# Mutating an antibody Fv against Acinetobacter nectaris NIF3

The target was the NGG1p interacting factor NIF3 from Acinetobacter nectaris, or possibly one domain of it. The site combined a helical face, neighbouring strands with hydrophobic side chains, and loops that included an acidic stretch.

Target sequence: MLKFIYFVPESHLEKTKQAIFLAKAGESEKYEHCVWQVKGLGQFKAKQGAKPFLGQIDQLEHVEEWRVETIVREENARHVLNALLDTHPYEEPAFEFKSSMN

Starting Fv: VH: QVHLVQSGSELKKPGASVKVSCKASGYTFTNYDIKWVRQAPGQGLEWMGWINMSTGKPAYAQGFTGRFVFSLDTSVDTAFLEISSLKTEDTGIYYCATSPGRHPVNLGLQGNLLRVWGRGTLVTVSS VL: QSVLTQPPSASGTPGQSVNISCSGSSSNSLYIFDYWYQQLPGTAPKLLIYRDDKRPSGVPDRFSGSKSDTSASLAISGLRSEDEADYYCATTHILTNHWLFGGGTKLTVL

This is the structural model for those sequences.
């Protein structure tokens, strides 16, 4: 069993969750559609030499996104990741798989 | 522009040490892991490992767990590869690579991809 | 213990199509996507194909990737002399972030 974490704008939060649930993310022996999510505020300040997609050099910027966490069986990891990538608004979304440590 | 600028060629004798640098620019250095790849003369690409920018902890591929050390200096946005007790079979080109996303607030969770490469550092070990 | 196997060489004439195969996988399938890199003589590798069949911006559509269960293929249509290079298939482990490279294929354009 793997932990799966991704970040998504609110506009695609439900769409991406539906897609990964169809791929059997959030499913264990006795529960399905298991997910934990929190709305967060990201920030950054671009240093001299950066080409920020958003904002200006040396200006503190804020970005709202949701952090979504769920569980994924190893045999479903490919299907789950494809489901996320096909429905996520970004070409290179932030995500991570982690081994369950106990 | 995202760039990885590597240090110049090194000529060393067996038993010496070398430290290759990889200076990053055009992105937030601490958000994206640095990967290291070796290419011996006339040979293919060989994965060496990577360094986690969040923890500073290196992860070495099998065969690179002894004499090879990855390190960072975040004050100058530079990654380092140090090779100790050099052997002639260490001769090759050493590349650094990364995959910065366009969205810096994601803390570098994007892209285990090898999208941006340094030009490589030739290390020649001969007696 | 996974090994990616490529033919050591391939050849074609300008205007032809060529396929470069990549076979092998672990029974542990946490190596879930295939990638292709082009290395022109004396240069660093360049990403051609990611996530099995996607092209980065700036890669011509005459380069295409495909994947079956344990095999991947790079197709180059409308072959040009500037396509003469080494081509590597690769994959990465989604937990450890370690990469695995094929041995490379030297493409000669006659």
């Amino acid at each position: 069993m793997l932990k799966f974490i991704y970040f998504v704008p609110e506009s695609h939060l439900e769409k991406t969750k539906q897609a990964i649930f169809l791929a059997k993310a959030g499913e264990s022996e006795k529960y399905e559609h298991c997910v934990w999510q929190v709305k967060g505020l990201g920030q950054f300040k671009a240093k001299q030499g950066a080409k920020p997609f958003l904002g200006q050099i040396d200006q503190l910027e804020h970005v709202e996104e949701w952090r979504v966490e769920t569980i994924v069986r190893e045999e479903n990891a490919r299907h789950v990741l494809n489901a996320l990538l096909d429905t996520h608004p970004y070409e290179e979304p932030a995500f991570e798989f982690k081994s369950s440590m106990n | 522009q995202v760039h990885l600028v590597q240090s110049g060629s090194e000529l060393k004798k067996p038993g010496a040490s070398v430290k290759v640098s990889c200076k990053a620019s055009g992105y937030t250095f601490t958000n994206y892991d640095i990967k290291w790849v070796r290419q011996a003369p006339g040979q293919g690409l060989e994965w060496m490992g990577w360094i986690n920018m969040s923890t500073g902890k290196p992860a070495y591929a099998q065969g690179f767990t002894g004499r090879f050390v990855f390190s960072l200096d975040t004050s100058v946005d530079t990654a380092f590869l140090e090779i100790s007790s050099l052997k002639t079979e260490d001769t090759g080109i050493y590349y650094c690579a990364t995959s910065p996303g366009r969205h810096p607030v994601n803390l570098g969770l994007q892209g285990n991809l090898l999208r941006v490469w340094g030009r490589g550092t030739l290390v020649t070990v001969s007696s | 213990q996974s090994v990616l196997t490529q033919p050591p060489s391939a050849s074609g004439t300008p205007g032809q199509s060529v396929n470069i195969s990549c076979s092998g996988s672990s029974s542990n399938s946490l190596y879930i996507f295939d990638y292709w890199y082009q290395q022109l003589p004396g240069t660093a590798p360049k990403l051609l194909i990611y996530r099995d069949d996607k092209r980065p911006s700036g890669v011509p559509d005459r380069f295409s990737g495909s994947k079956s269960d344990t095999s991947a293929s790079l197709a180059i249509s409308g072959l040009r002399s500037e396509d003469e290079a080494d081509y590597y298939c690769a994959t990465t482990h989604i937990l450890t972030n370690h990469w695995l490279f094929g041995g490379g294929t030297k493409l000669t354009v006659l």

Residues are numbered sequentially along each chain, not by an antibody scheme. All structures and binding effects here were computed, and none was measured in an experiment.

In the starting model, heavy-chain CDR3 lay across target F7, F44, V63 and A94 and reached E92. The light-chain loops covered the target helix from E74 to D86, along with L2 and F97. Each candidate was built on and compared with the reference, meaning the best design up to that point.

## Heavy-chain N106H+N112L

Both mutations lay in CDR3, where N106 rested against target A94 and N112 had no lasting partner. Predicted affinity increased, and the candidate became the reference. H106 kept A94, reached target F7 and hydrogen-bonded to E65, while L112 met target F95. An imidazole can pack and hydrogen-bond at once, and leucine suits an aromatic neighbour, so either mutation could have contributed.

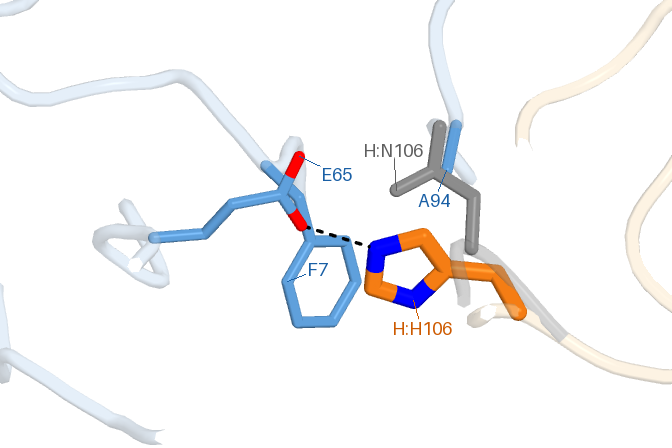
Heavy-chain N106H, with the old side chain in gray, the new one in orange, and target F7, E65 and A94 in blue. Dashes in these pictures mark polar contacts in a single prediction; the text goes by what most predictions agree on, which may be fewer bonds.

## Heavy-chain G101T + light-chain R51P

Heavy-chain G101 in CDR3 only grazed target E92. Light-chain R51 in CDR2 hydrogen-bonded to target N82, lay against L85 and formed a salt bridge with D86. The candidate was expected to be a weaker binder and was dropped. T101 found no stable contact, and P51 merely brushed N82 and L85. Losing the arginine's polar bonds was a plausible cause, although both substitutions also restricted the backbone.

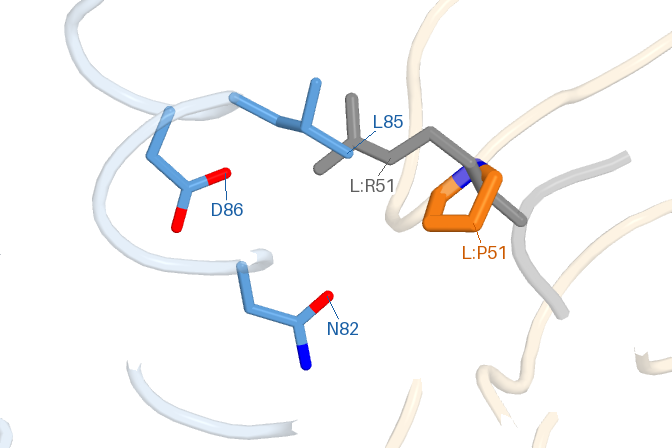
Light-chain R51P beside target N82, L85 and D86.

## Heavy-chain H103M + light-chain F33L

Heavy-chain H103 in CDR3 touched target L54, V63 and Y90, while light-chain F33 in CDR1 covered target L81, N82 and L85. Predicted affinity decreased, so the reference stood. M103 exchanged L54 for target F53, and L33 retained only L81. Leucine probably covered too little of the helix, though its effect was not separated from the methionine's.

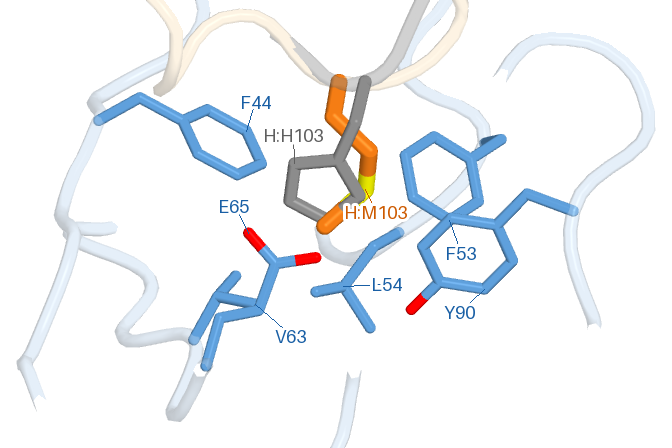
Heavy-chain H103M among target F44, F53, L54, V63, E65 and Y90.

## Heavy-chain F29Y+L109Y

F29 in CDR1 made no persistent contact, and L109 in CDR3 sat against target A94. This pair increased predicted affinity and was carried forward. Y29 reached target F44, and Y109 spanned A94 and F95. Heavy-chain R102 and R115 gained salt bridges to target E92 and E91, respectively, and heavy-chain L112 gained a backbone hydrogen bond with E92. The benefit may have come from aromatic packing, from better engagement of the acidic loop, or from both.

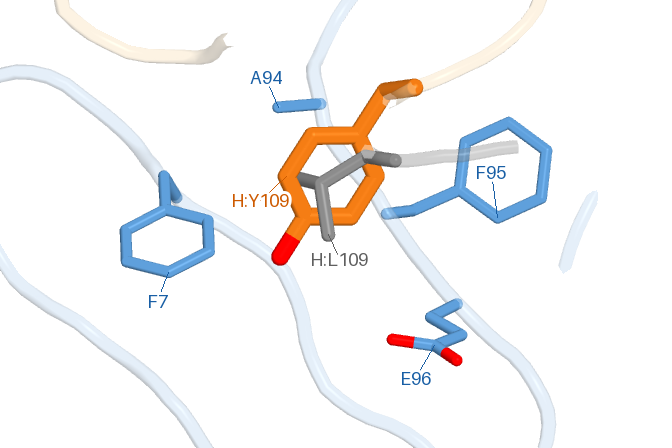
Heavy-chain L109Y with target F7, A94, F95 and E96.

## Light-chain I32S

I32 in CDR1 leaned on target R78 and L81 and made a backbone hydrogen bond with R78. The serine variant was expected to be a stronger binder and became the reference. S32 kept the hydrogen bond but gave up the packing, while light-chain I94 gained contact with target A77 and R78. A smaller side chain perhaps let the neighbouring CDR3 settle against the helix.

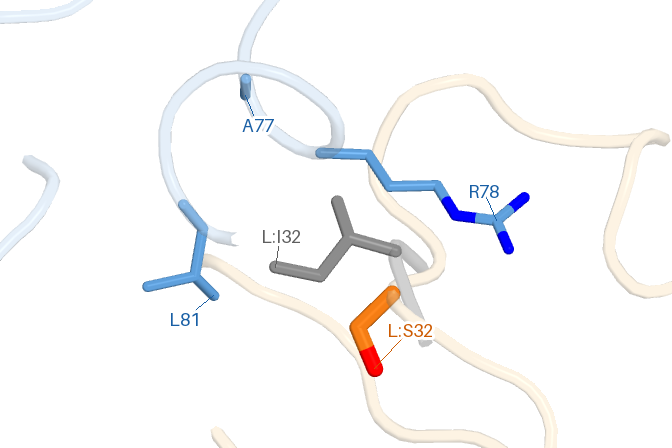
Light-chain I32S next to target A77, R78 and L81.

## Heavy-chain R115K + light-chain F33W

Heavy-chain R115 in CDR3 paired with target E91, and light-chain F33 now lay across target R78, L81, N82 and L85. Predicted affinity decreased, and neither mutation was kept. Both new residues retained the old partners, so their own contacts did not explain the result. An indirect effect was possible, since heavy-chain R102 lost its hydrogen bond to the target E92 backbone and heavy-chain L112 lost its packing on that residue.

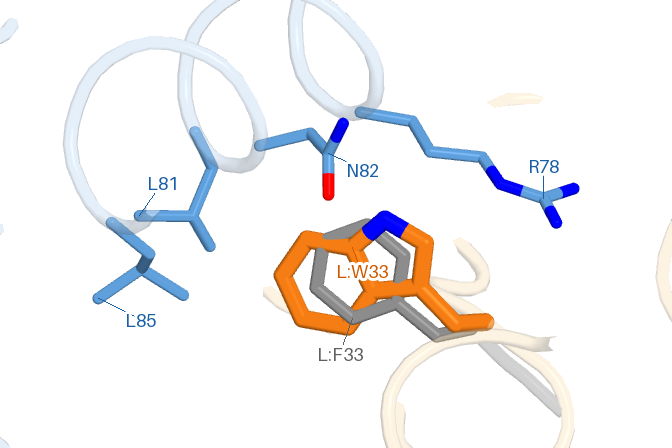
Light-chain F33W against target R78, L81, N82 and L85.

## Light-chain R51T+I94Q

R51 engaged target N82, L85 and D86, while I94 in CDR3 contacted target A77, R78 and F97. A large decrease in predicted affinity ruled the candidate out. T51 kept only L85, and Q94 touched target F95 instead of the isoleucine's partners. Threonine lacks arginine's reach and charge, and glutamine is much more polar than isoleucine, so two attachments to the helix were probably compromised together.

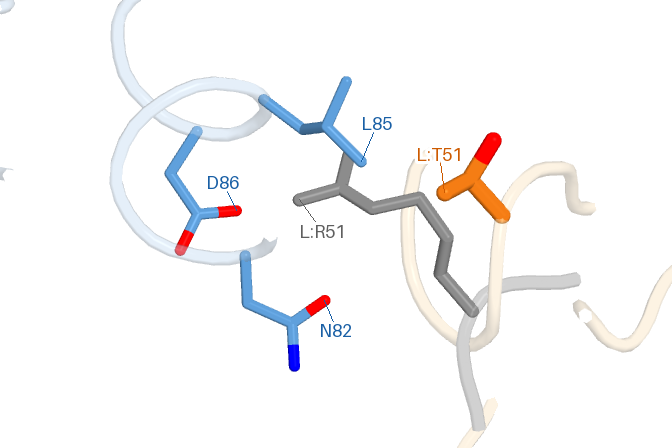
Light-chain R51T with target N82, L85 and D86.

## Heavy-chain L113R + light-chain L95F

In the two CDR3 loops, heavy-chain L113 skimmed target E91 and E92, and light-chain L95 rested on target L2 and F97. The candidate was expected to be a much weaker binder and was discarded. Yet R113 formed salt bridges with both glutamates, and the new phenylalanine added target K98 and S99. Light-chain I94 did lose target R78, but the contacts offered no clear explanation for so large a decline.

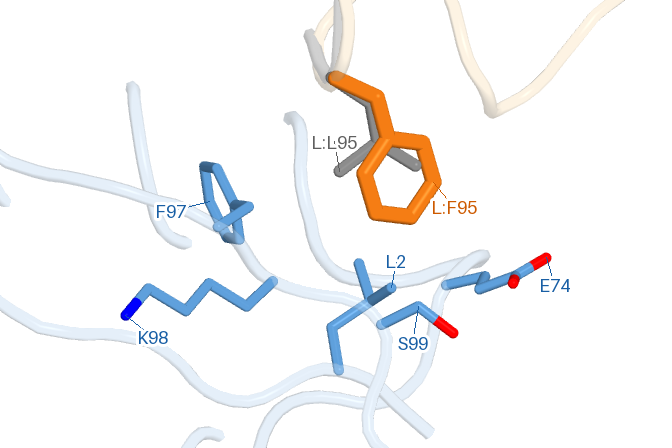
Light-chain L95F near target L2, E74, F97, K98 and S99.

## Heavy-chain L107D

L107 in CDR3 had no sustained contact with the target. With aspartate there, predicted affinity decreased, and leucine was retained. D107 also lacked a partner, leaving no direct explanation. The added negative charge may have been unfavourable near a partly acidic site, or it may have altered the loop's preferred shape.

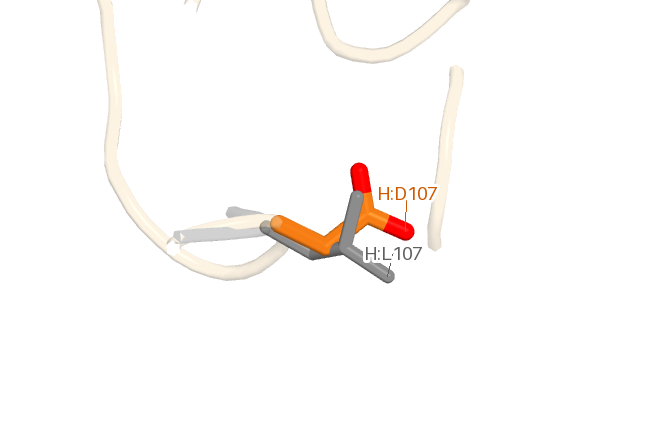
Heavy-chain L107D, with no target residue near enough to be drawn.

## Light-chain S29K+S32T

In CDR1, S29 lay just within reach of target E74 and E75, and S32 made its backbone hydrogen bond with target R78. Predicted affinity was essentially unchanged, and the reference stayed. K29 packed against both glutamates and formed a salt bridge with E75, while T32 preserved the hydrogen bond. The new ion pair may have barely repaid its desolvation, or the two mutations may have offset each other.

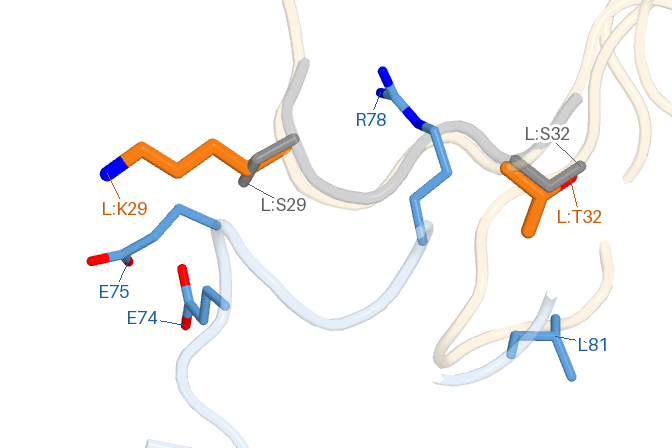
Light-chain S29K+S32T alongside target E74, E75, R78 and L81.

## Heavy-chain H106S + light-chain R51Y

Heavy-chain H106 contacted target F7, E65 and A94, with a hydrogen bond to E65. Light-chain R51 held target N82, L85 and D86. Predicted affinity decreased sharply, and the pair was rejected. S106 only grazed A94, and Y51 kept L85 without the polar bonds. Serine was probably too short and tyrosine lacked the charge to pair with D86, though their shares of the loss were unresolved.

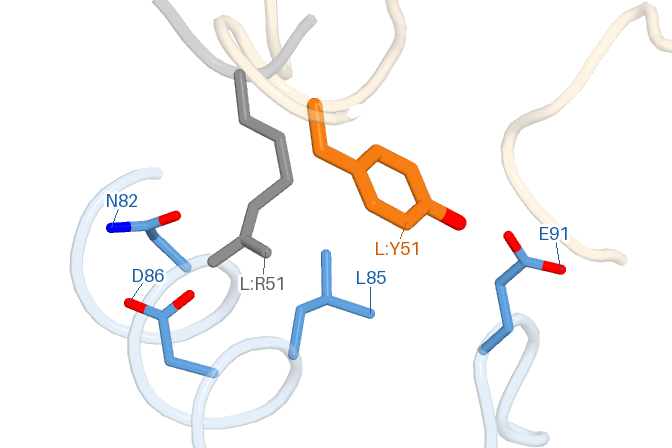
Light-chain R51Y near target N82, L85, D86 and E91.

## Light-chain L30W+F33Y

L30 in CDR1 touched target E74, and F33 covered the target helix from R78 to L85. This candidate was expected to be a far weaker binder and was not adopted. W30 added target L2. Y33 hydrogen-bonded to target N82 and D86 but left R78 and L81, while light-chain R51 lost its hydrogen bonds to N82. The hydroxyl may have competed with the arginine, and the bulky tryptophan may have displaced the loop.

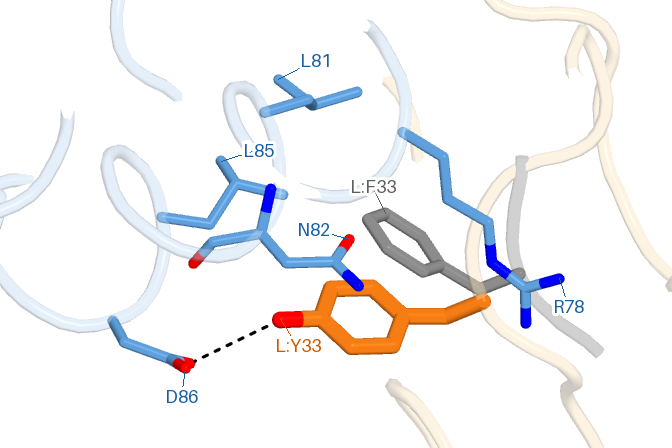
Light-chain F33Y with target R78, L81, N82, L85 and D86.

## Heavy-chain Y29F+Q110L

Y29, here returned to its starting identity, lay against target F44, and Q110 in CDR3 brushed target E92. The result was a decrease in predicted affinity, leaving the reference in place. Neither F29 nor L110 held a steady contact. Phenylalanine's renewed failure to engage F44 suggested a role for the tyrosine hydroxyl, although Q110L could also have been costly.

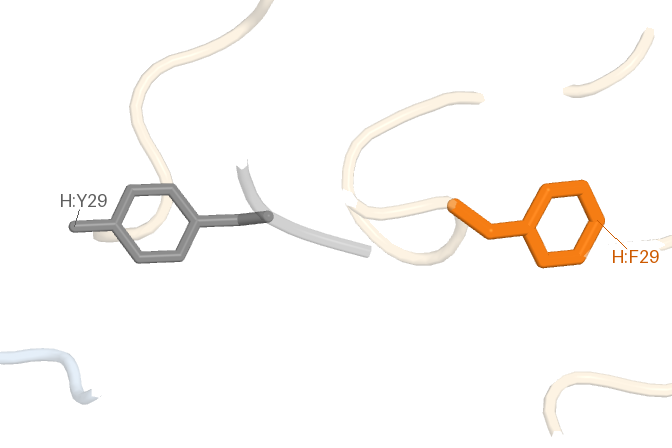
Heavy-chain Y29F, with the old binder superimposed on the new pose and no target residue close enough to show.

## Heavy-chain H103N

In this reference, H103 rested on target F44. Predicted affinity stayed about level, and histidine was kept. N103 made only glancing contact with F44 and V63, and heavy-chain H106 lost its packing against target E65. The ring at position 103 therefore seemed to contribute little that asparagine could not replace.

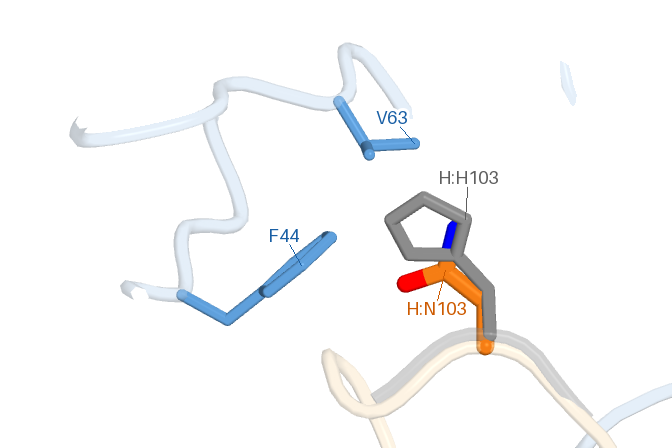
Heavy-chain H103N beside target F44 and V63.

## Light-chain F33Y

This mutation added a hydroxyl to F33, which contacted target R78, L81, N82 and L85. On its own it decreased predicted affinity and was not retained. Y33 kept only N82, and light-chain S32 lost its backbone hydrogen bond with R78. In both tyrosine candidates the ring left R78 and L81, suggesting that the hydroxyl disturbed its seating. The larger loss with light-chain L30W+F33Y implied a further cost from tryptophan in that pairing.

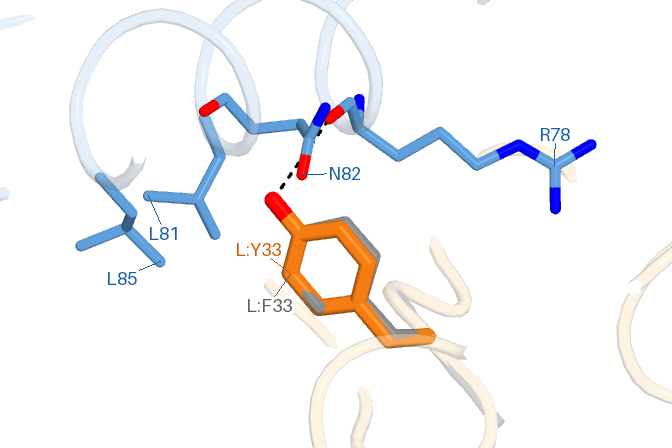
Light-chain F33Y against target R78, L81, N82 and L85.

## Heavy-chain F29Y+N106H+L109Y+N112L + light-chain I32S

The best design overall was the reference established by light-chain I32S. With these five mutations, it was expected to be a much stronger binder than the starting Fv, and its interface was modelled with confidence.

Final Fv: VH: QVHLVQSGSELKKPGASVKVSCKASGYTYTNYDIKWVRQAPGQGLEWMGWINMSTGKPAYAQGFTGRFVFSLDTSVDTAFLEISSLKTEDTGIYYCATSPGRHPVHLGYQGLLLRVWGRGTLVTVSS VL: QSVLTQPPSASGTPGQSVNISCSGSSSNSLYSFDYWYQQLPGTAPKLLIYRDDKRPSGVPDRFSGSKSDTSASLAISGLRSEDEADYYCATTHILTNHWLFGGGTKLTVL

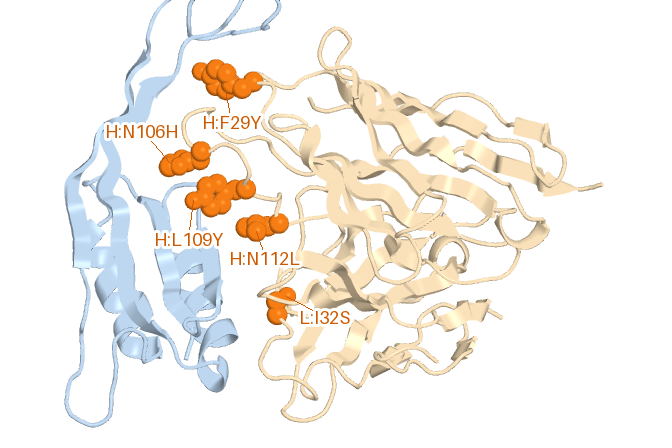
The whole final complex, with the target in pale blue, the binder in pale orange, and side chains that differ from the start as orange spheres.

## What the predictions favored

Along the target helix, the predictions favored a long cationic side chain at light-chain position 51, where arginine bonded to target N82 and D86, and a plain aromatic ring at light-chain F33. Every candidate that replaced either had lower predicted affinity, although only F33Y was tested alone. Light-chain position 32 did better with a small serine than with isoleucine, while the aliphatic light-chain I94 and L95 covered the patch around target F97.

Across the strands and adjoining loops, the favored combination placed heavy-chain H106 where it could both pack against target F7 and bond to E65. Aromatic or hydrophobic side chains at heavy-chain Y29, Y109 and L112 covered target F44, A94 and F95, and heavy-chain R102 and R115 supplied positive charge for target E92 and E91.

The models argued against an acid at heavy-chain position 107, and against the combinations that enlarged light-chain L30 or L95. Neither candidate that introduced a new salt-bridging residue improved predicted affinity. Overall, the predictions favored extending heavy-chain packing while preserving the light-chain phenylalanine and arginine against the helix.